# An antibody Fv against a PqqD family protein

The starting design is an antibody Fv whose heavy chain (HC) makes most of the contact with the target, a PqqD family protein from Bacillaceae, while the light chain (LC) touches one edge. All structures and binding outcomes here come from computation, and none has been measured.

Target: MAIKINKHIIFHEEKNESMLINFVDNYMIGLDQVSTLIWKELMKDRDEIEIINYLAEKYQEDKKLLYKDVKEFLNDLEQAGVIKK

Starting design: VH: QVQLVQSGAEVKKPGASVKVSCRASGYTFTMYPISWVRQAPGQGLEWMGWILPAYGKTDYSQKLQGRVTMTTDTSTNTVYMELRTLQSDDTAVYYCARLDLIYDIRTGDYYEDVWGQGTTVTVSS VL: DVVMTQSPLSLPVTLGQPASISCRSSQSLVDFFGNNMLNWFQQGPGQSPRRLIYKASTRDSGVPDRFSGSGSGTDFTLKISRVEAEDVGVYYCMQMLQPPHTFGGGTKVEIK

The predicted pose of the binder on its target:
């Protein structure tokens, strides 16, 4: 199931920080390190399950914990209008 | 530990220009906008404009459009505000501030505002 | 530009009594997310301003709970339930919906 990213969102990353910027609707969202990783997978057109599987394999993390984190982050982004499911 | 430190007081004649600096520390300079706000003696606060250093994107108040220019030097984490064609009613304390609302997804809150100490600019004949 | 109108301009208050400051905008301050994009700032004598309230009603960290913000759309209120001596200063509302951002004219709170 494809997740659509709001076309006005710009991703900016510098060192250990990143930000989602919408110059049209005038908002900015600061991302922590985990949220940054999830967002980078979204930009590769990966769906929720693909993101969980990739991150679990790459970082050898528990899929149940990642599922919760990924789902919460994506829900937050959807409520903010950054993505559509 | 986020800090904004401004350059010192200036005395100028009408028609001159002033360039006030604002050096940032304690955060990633390029990622956050810096606003400039001024306050004439005995008067309220007036937003002048802002700059986002990463993109050099600026927006200026309509009143000051054409007279104000904001720039950055990322090697020194410094924002500059230049106000040209000074008049006596430009006499004010000039503040730089990180005051724009940036949502922190980690905490569910917004980042705190940070203000410089202010720079007094006096325009007199 | 969004015009912000504050009242009163001067507010002498007896210690321990409530204070109420009004702010009105020339257009709705509701953003894309349904937030009321209005901030309240306090400026003590000789000091830089500091934010007290963001999004109309959310207190910043470290701000005493005697300060509260309310309102929506175009009409907003800052209340101090019991004024203390340290609350002396000038209070400003500021719309954060869109550039150019604009301040209200300020309300000077004094102890009488």
């Amino acid at each position: 199931m494809a997740i659509k990213i709001n076309k006005h969102i710009i991703f900016h990353e510098e060192k250990n920080e990143s930000m989602l910027i919408n110059f049209v609707d005038n908002y900015m969202i600061g991302l922590d390190q985990v949220s940054t990783l999830i967002w980078k997978e979204l930009m590769k057109d990966r769906d929720e399950i693909e993101i969980i599987n990739y991150l679990a394999e790459k970082y050898q993390e528990d899929k149940k914990l990642l599922y919760k984190d990924v789902k919460e982050f994506l829900n937050d982004l959807e409520q903010a209008g950054v993505i559509k499911k | 530990q986020v800090q904004l430190v401004q350059s010192g007081a200036e005395v100028k004649k009408p028609g001159a220009s002033v360039k006030v600096s604002c050096r940032a520390s304690g955060y990633t300079f390029t990622m956050y906008p810096i606003s400039w706000v001024r306050q004439a003696p005995g008067q309220g606060l007036e937003w002048m404009g802002w700059i986002l250093p990463a993109y050099g994107k600026t927006d200026y108040s309509q009143k000051l459009q054409g007279r104000v220019t904001m720039t950055t030097d990322t090697s020194t984490n410094t924002v500059y505000m230049e106000l040209r064609t000074l008049q006596s009613d430009d006499t004010a304390v000039y503040y730089c501030a990180r005051l724009d609302l940036i949502y922190d997804i980690r905490t569910g809150d917004y980042y705190e505002d940070v203000w410089g100490q202010g720079t007094t600019v006096t325009v007199s004949s | 530009d969004v015009v912000m109108t504050q009242s009163p301009l001067s507010l002498p208050v007896t210690l321990g009594q409530p204070a109420s400051i009004s702010c009105r905008s020339s257009q709705s301050l509701v953003d894309f997310f349904g937030n009321n994009m209005l901030n309240w700032f306090q400026q003590g004598p000789g000091q830089s301003p500091r934010r007290l309230i963001y999004k109309a009603s959310t207190r910043d960290s470290g701000v005493p709970d005697r300060f509260s913000g309310s309102g929506s759309g175009t009409d907003f209120t800052l209340k101090i339930s019991r004024v203390e001596a340290e609350d002396v200063g000038v209070y400003y509302c500021m719309q954060m919906l869109q550039p150019p951002h604009t301040f209200g004219g300020g309300t000077k709170v004094e102890i009488k």

Numbering runs sequentially along each chain, not by an antibody scheme. Binder residues carry HC or LC, and all others belong to the target.

CDR-H1 lies across the target's strands, with HC Met31 against His12, Glu14, Glu17, Ser18 and Met19. CDR-H2 covers Ile10, His12 and Phe23. In CDR-H3, HC Tyr103 forms backbone hydrogen bonds with Met28 and Gly30, and HC Ile105 reaches helical Phe73. LC Phe33 rests on Tyr27 and Ala80. This design is the first baseline, and each mutant is built on and compared with the current one.

## The light-chain edge and the Phe23 patch

With LC Pro99→Asn, predicted affinity falls. This CDR-L3 proline only grazes Asn26, yet the mutant cannot be placed reliably on the target. The ring may matter more for holding the loop's shape than for contact.

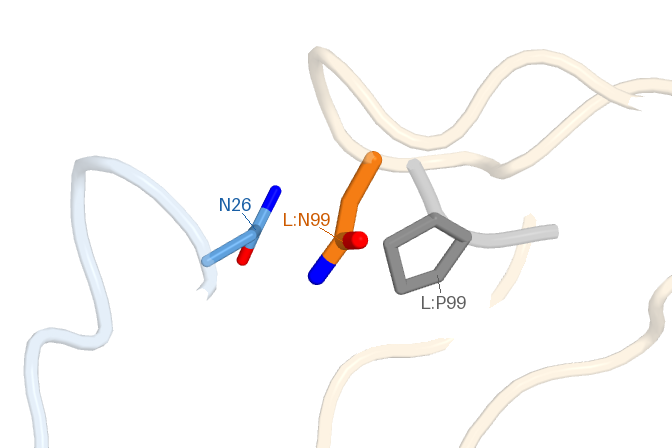
LC Pro99→Asn beside target Asn26, with the old side chain gray, the new one orange and target residues blue. Dashes in these pictures mark polar contacts in a single prediction; the discussion ignores those that don't recur across predictions.

The double mutant HC Lys57→Arg, LC Phe32→Arg is predicted to bind far more tightly and becomes the baseline. HC Arg57 lies against Phe23, as the lysine did. In CDR-L1, where the phenylalanine only brushed Asp25 and Ala80, LC Arg32 forms a salt bridge with Asp25, packs against Tyr27 and hydrogen-bonds to the Ala80 backbone. Arginine's reach and charge appear to suit this polar edge, though the two mutations cannot be credited separately.

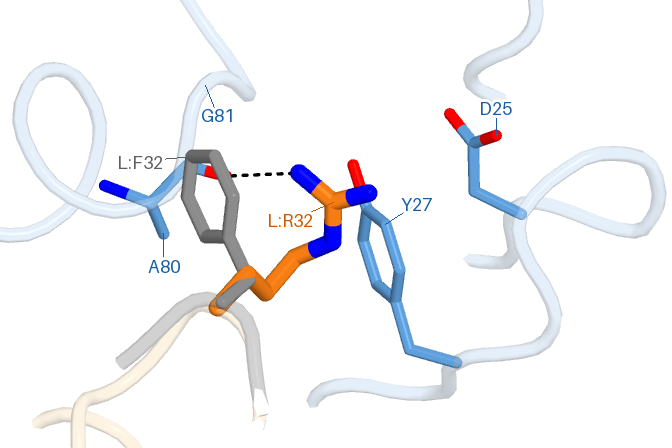
LC Phe32→Arg with target Asp25, Tyr27 and Ala80, the old binder overlaid on the new pose.

Combining HC Leu52→Glu, HC Arg57→Tyr and HC Ile105→Thr sends predicted affinity sharply down, and no dependable pose emerges. In the baseline, HC Leu52 covers Met19 and Phe23, while HC Ile105 nestles among Ile29, Phe73, Asp76 and Leu77. Adding polarity at both largely hydrophobic sites is plausibly costly, but losing the arginine could also contribute.

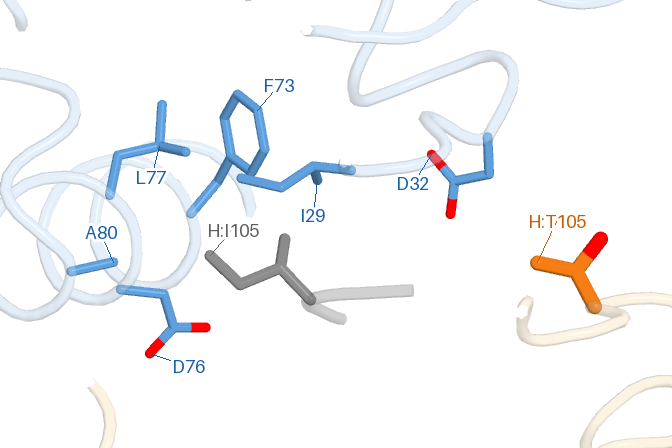
HC Ile105→Thr near target Ile29, Phe73 and Leu77, the mutant overlaid on the earlier pose.

HC Arg57→Ile alone is predicted to bind much more weakly, again with an uncertain pose. Hydrophobicity is evidently not enough beside Phe23. Lysine and arginine can lay a long chain along the ring and offer it a positive charge, which a short, branched isoleucine cannot.

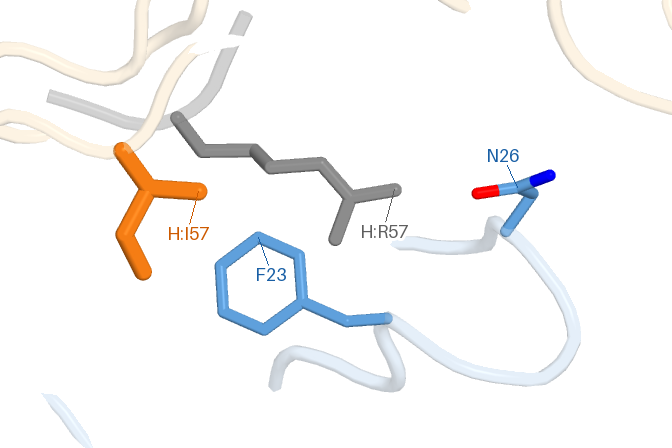
HC Arg57→Ile near target Phe23 and Asn26.

## The heavy-chain loops across the strands and helix

Predicted affinity drops steeply for HC Thr28→Pro with HC Ile105→Asp, and the model settles on no trustworthy pose. HC Thr28 normally touches Glu14 and hydrogen-bonds to Glu17, a bond proline cannot donate. The aspartate would bring a charge into a greasy site next to acidic Asp76. Either could explain the loss.

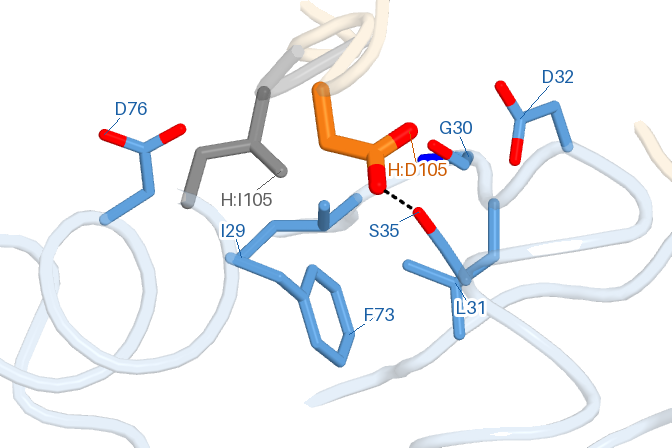
HC Ile105→Asp near target Ile29, Phe73 and Asp76.

The mutant carrying HC Tyr32→Leu, HC Tyr55→Gln and LC Leu97→Val is predicted to bind far more weakly. HC Leu32 gives up the tyrosine's hydrogen bond to Glu17. HC Tyr55 spreads over Ile10, His12, Ile21 and Phe23 and hydrogen-bonds to His12, whereas glutamine only skims that surface. LC position 97 makes no steady contact either way, so the lost tyrosines are the likelier cause.

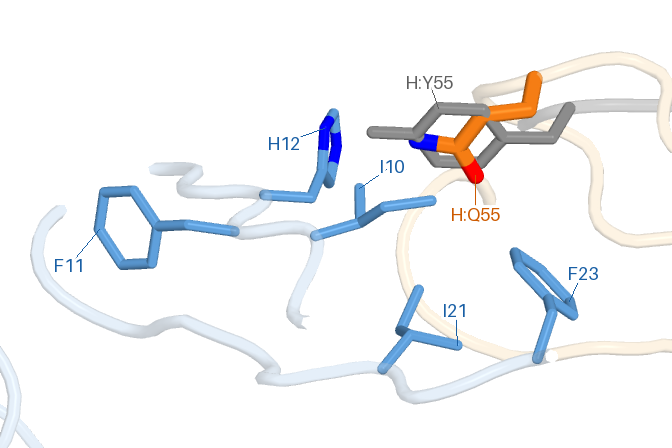
HC Tyr55→Gln with target Ile10, His12, Ile21 and Phe23.

Together, HC Tyr32→Val, HC Arg106→Tyr and LC Pro99→Leu bring a large fall in predicted affinity. The Glu17 bond from HC Tyr32 goes again. HC Tyr106 rests on Asp32 but cannot replace the arginine's salt bridge and backbone hydrogen bond with Asp69, and LC Leu99 sits more loosely against Asn26 than the proline. The blame cannot be divided among them.

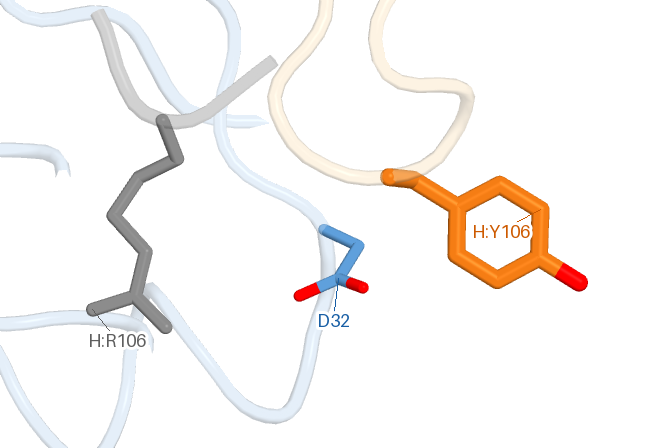
HC Arg106→Tyr beside target Asp32, the old binder overlaid on the new pose.

HC Leu52→Phe with LC Arg32→Tyr also lowers predicted affinity greatly. HC Phe52 still finds hydrophobic partners, keeping Phe23 and trading Met19 for Ile21 and Met28. LC Tyr32, however, loses the arginine's salt bridge and hydrogen bond and hardly reaches Ala80. That makes it the more obvious suspect, though the larger ring in CDR-H2 may also hurt.

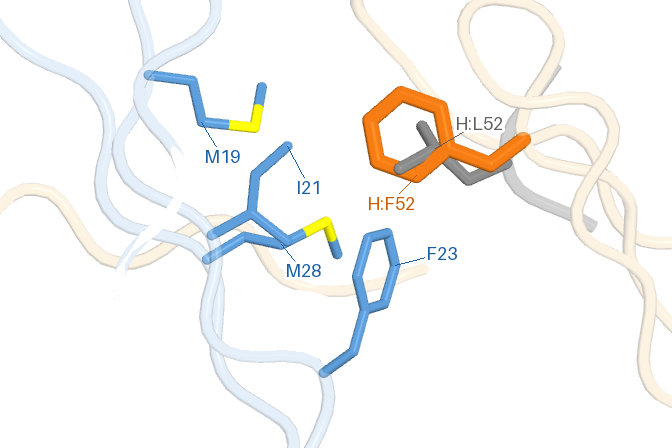
HC Leu52→Phe among target Met19, Ile21, Phe23 and Met28.

For HC Thr28→Ser, HC Tyr32→Asp and LC Leu97→Phe, the prediction is much weaker binding. Both CDR-H1 positions lose their hydrogen bonds to Glu17, and the new aspartate may repel that acidic patch. LC Phe97 adds only a glancing touch on Asn26.

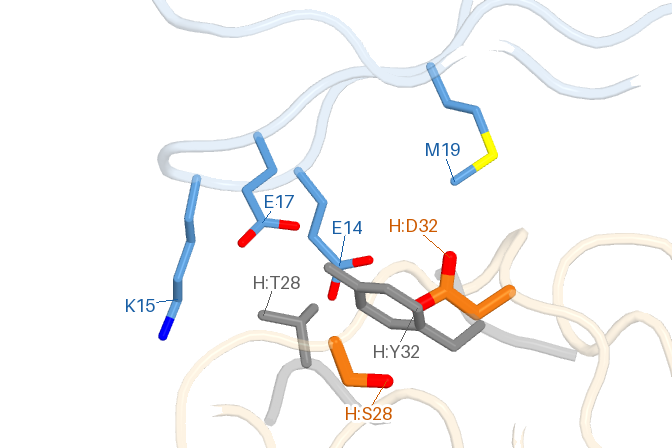
HC Thr28→Ser and HC Tyr32→Asp near target Glu14, Glu17 and Met19.

Even the conservative HC Met31→Leu makes predicted affinity fall. Leucine meets the same target residues as methionine, but elsewhere HC Leu52 loses Met19 and HC Arg106 loses its salt bridge to Asp69. Perhaps the flexible, unbranched methionine lets the whole Fv seat better.

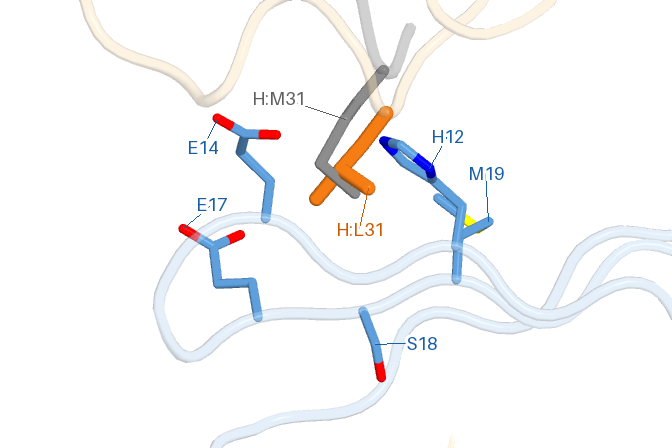
HC Met31→Leu against target His12, Glu14, Glu17, Ser18 and Met19.

## CDR-L1 and the periphery

The triple mutant HC Tyr32→Asn, LC Arg32→Tyr, LC Phe33→Tyr is predicted to bind far more weakly and cannot be docked with confidence. It removes a Glu17 partner and the arginine that pairs with Asp25. It also adds a hydroxyl where LC Phe33 meets nonpolar Ile29 and Ala80. Any of these may contribute.

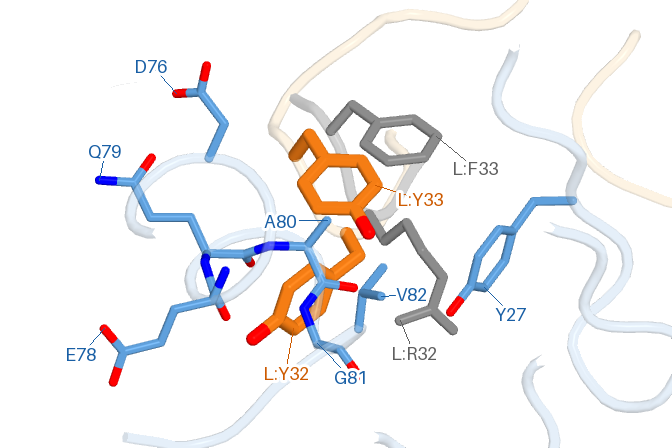
LC Phe33→Tyr and LC Arg32→Tyr near target Tyr27 and Ala80, the mutant overlaid on the earlier pose.

With LC Met37→Arg, predicted affinity rises, and the mutation joins the baseline. Neither side chain touches the target steadily, so contacts do not explain the gain. Loop support or longer-range attraction to the acidic surface are possibilities.

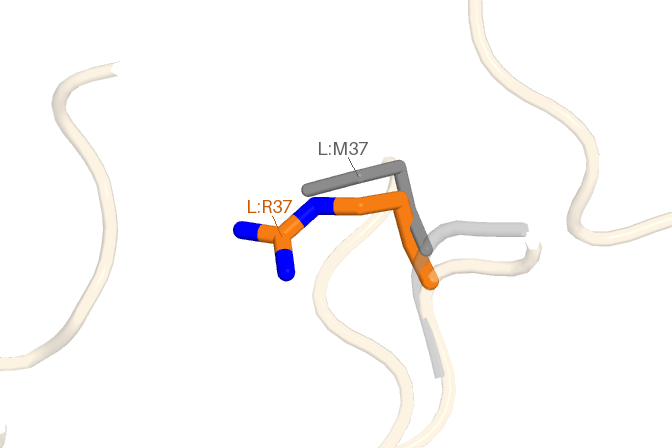
LC Met37→Arg, with no target residue close enough to draw.

HC Thr28→Asn leaves predicted affinity essentially unchanged, so the baseline keeps threonine. Asparagine swaps the Glu17 hydrogen bond for one to the Glu14 backbone and leans on Lys15. One polar contact seems to compensate for another.

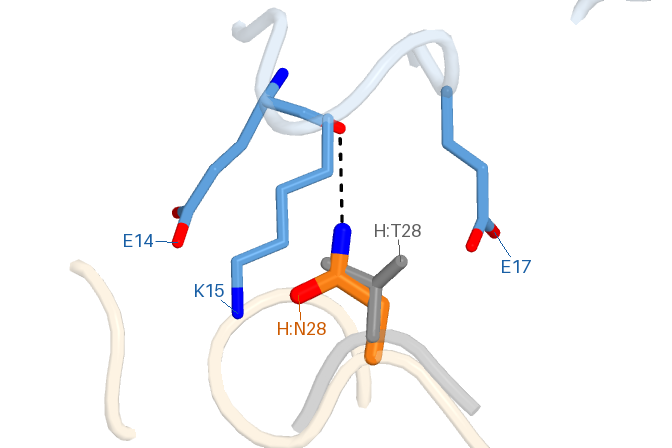
HC Thr28→Asn with target Glu14, Lys15 and Glu17.

A mutant combining HC Tyr111→Gly, LC Asn35→Asp and LC Leu97→Val is predicted to bind more tightly, and all three are carried forward. HC Tyr111 only brushed Gly30 and Leu31, and none of the new residues makes steady contact. The effect may be indirect, through loop conformation, and cannot be assigned to one mutation.

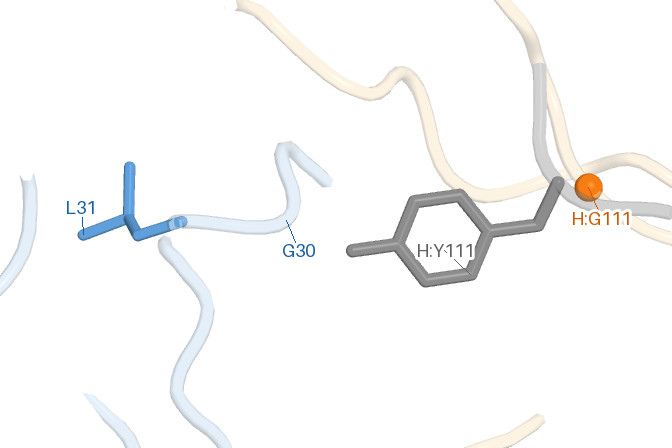
HC Tyr111→Gly near target Gly30 and Leu31.

LC His101→Tyr makes no appreciable difference to predicted affinity and is not kept. This CDR-L3 position stays off the target with either ring, and the loss of HC Tyr55's contact with Ile10 has no evident cost.

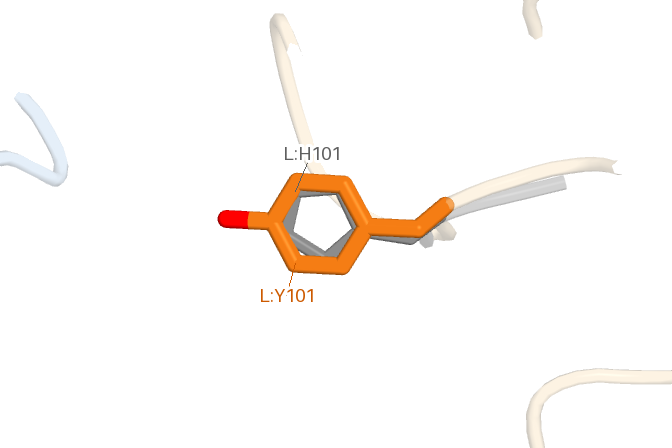
LC His101→Tyr, with no target residue near enough to show.

Predicted affinity also holds about level with HC Tyr32→His, and tyrosine stays. Histidine makes only faint contact with Glu17, so the tyrosine's hydrogen bond appears dispensable. A ring may be what matters here, although leucine, valine, aspartate and asparagine were tried only alongside other mutations.

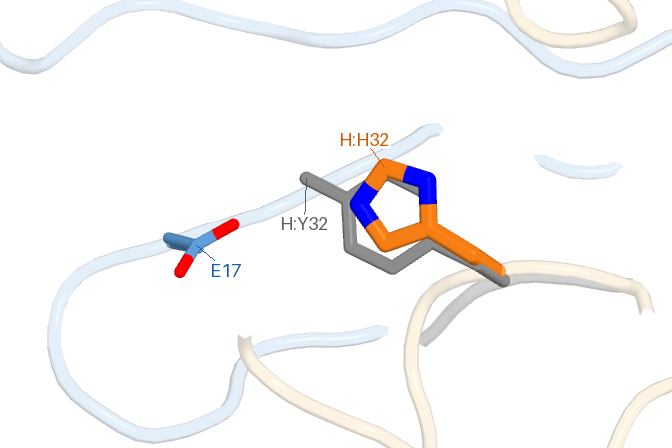
HC Tyr32→His beside target Glu17.

## The whole interface

The best design carries HC Lys57→Arg and Tyr111→Gly, with LC Phe32→Arg, Asn35→Asp, Met37→Arg and Leu97→Val. It is predicted to bind far more tightly than the start, in a confidently modelled pose.

Final design: VH: QVQLVQSGAEVKKPGASVKVSCRASGYTFTMYPISWVRQAPGQGLEWMGWILPAYGRTDYSQKLQGRVTMTTDTSTNTVYMELRTLQSDDTAVYYCARLDLIYDIRTGDYGEDVWGQGTTVTVSS VL: DVVMTQSPLSLPVTLGQPASISCRSSQSLVDRFGDNRLNWFQQGPGQSPRRLIYKASTRDSGVPDRFSGSGSGTDFTLKISRVEAEDVGVYYCMQMVQPPHTFGGGTKVEIK

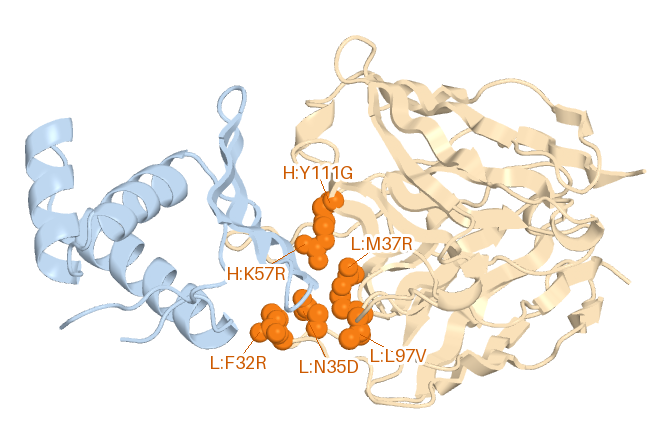
The final complex, with the target pale blue, the binder pale orange and side chains that differ from the start as orange spheres.

Across the strands, the predictions favor flexible HC Met31, a hydrogen-bonding side chain at HC 28 and a ring at HC 32. Around Phe23 they favor hydrophobic HC Leu52, aromatic HC Tyr55 and a long cation at HC 57. CDR-H3 retains its backbone pairing through HC Tyr103, with nonpolar HC Ile105 against the helix. At the edge, the preferred set is LC Arg32, LC Phe33 and LC Pro99, backed by LC Arg37.

Arginines appear to suit the acidic rim, although their partners vary: in the final model HC Arg106 pairs with Asp32, and LC Arg32 keeps Tyr27 and the Ala80 backbone without the Asp25 salt bridge.

The predictions argue most directly against leucine at HC 31, isoleucine at HC 57 and asparagine at LC 99. Less certainly, since the evidence comes from combined mutations, they disfavor polar residues at HC 52 and HC 105, losing the ring at HC 32 or HC 55, and tyrosine in place of HC Arg106 or LC Arg32.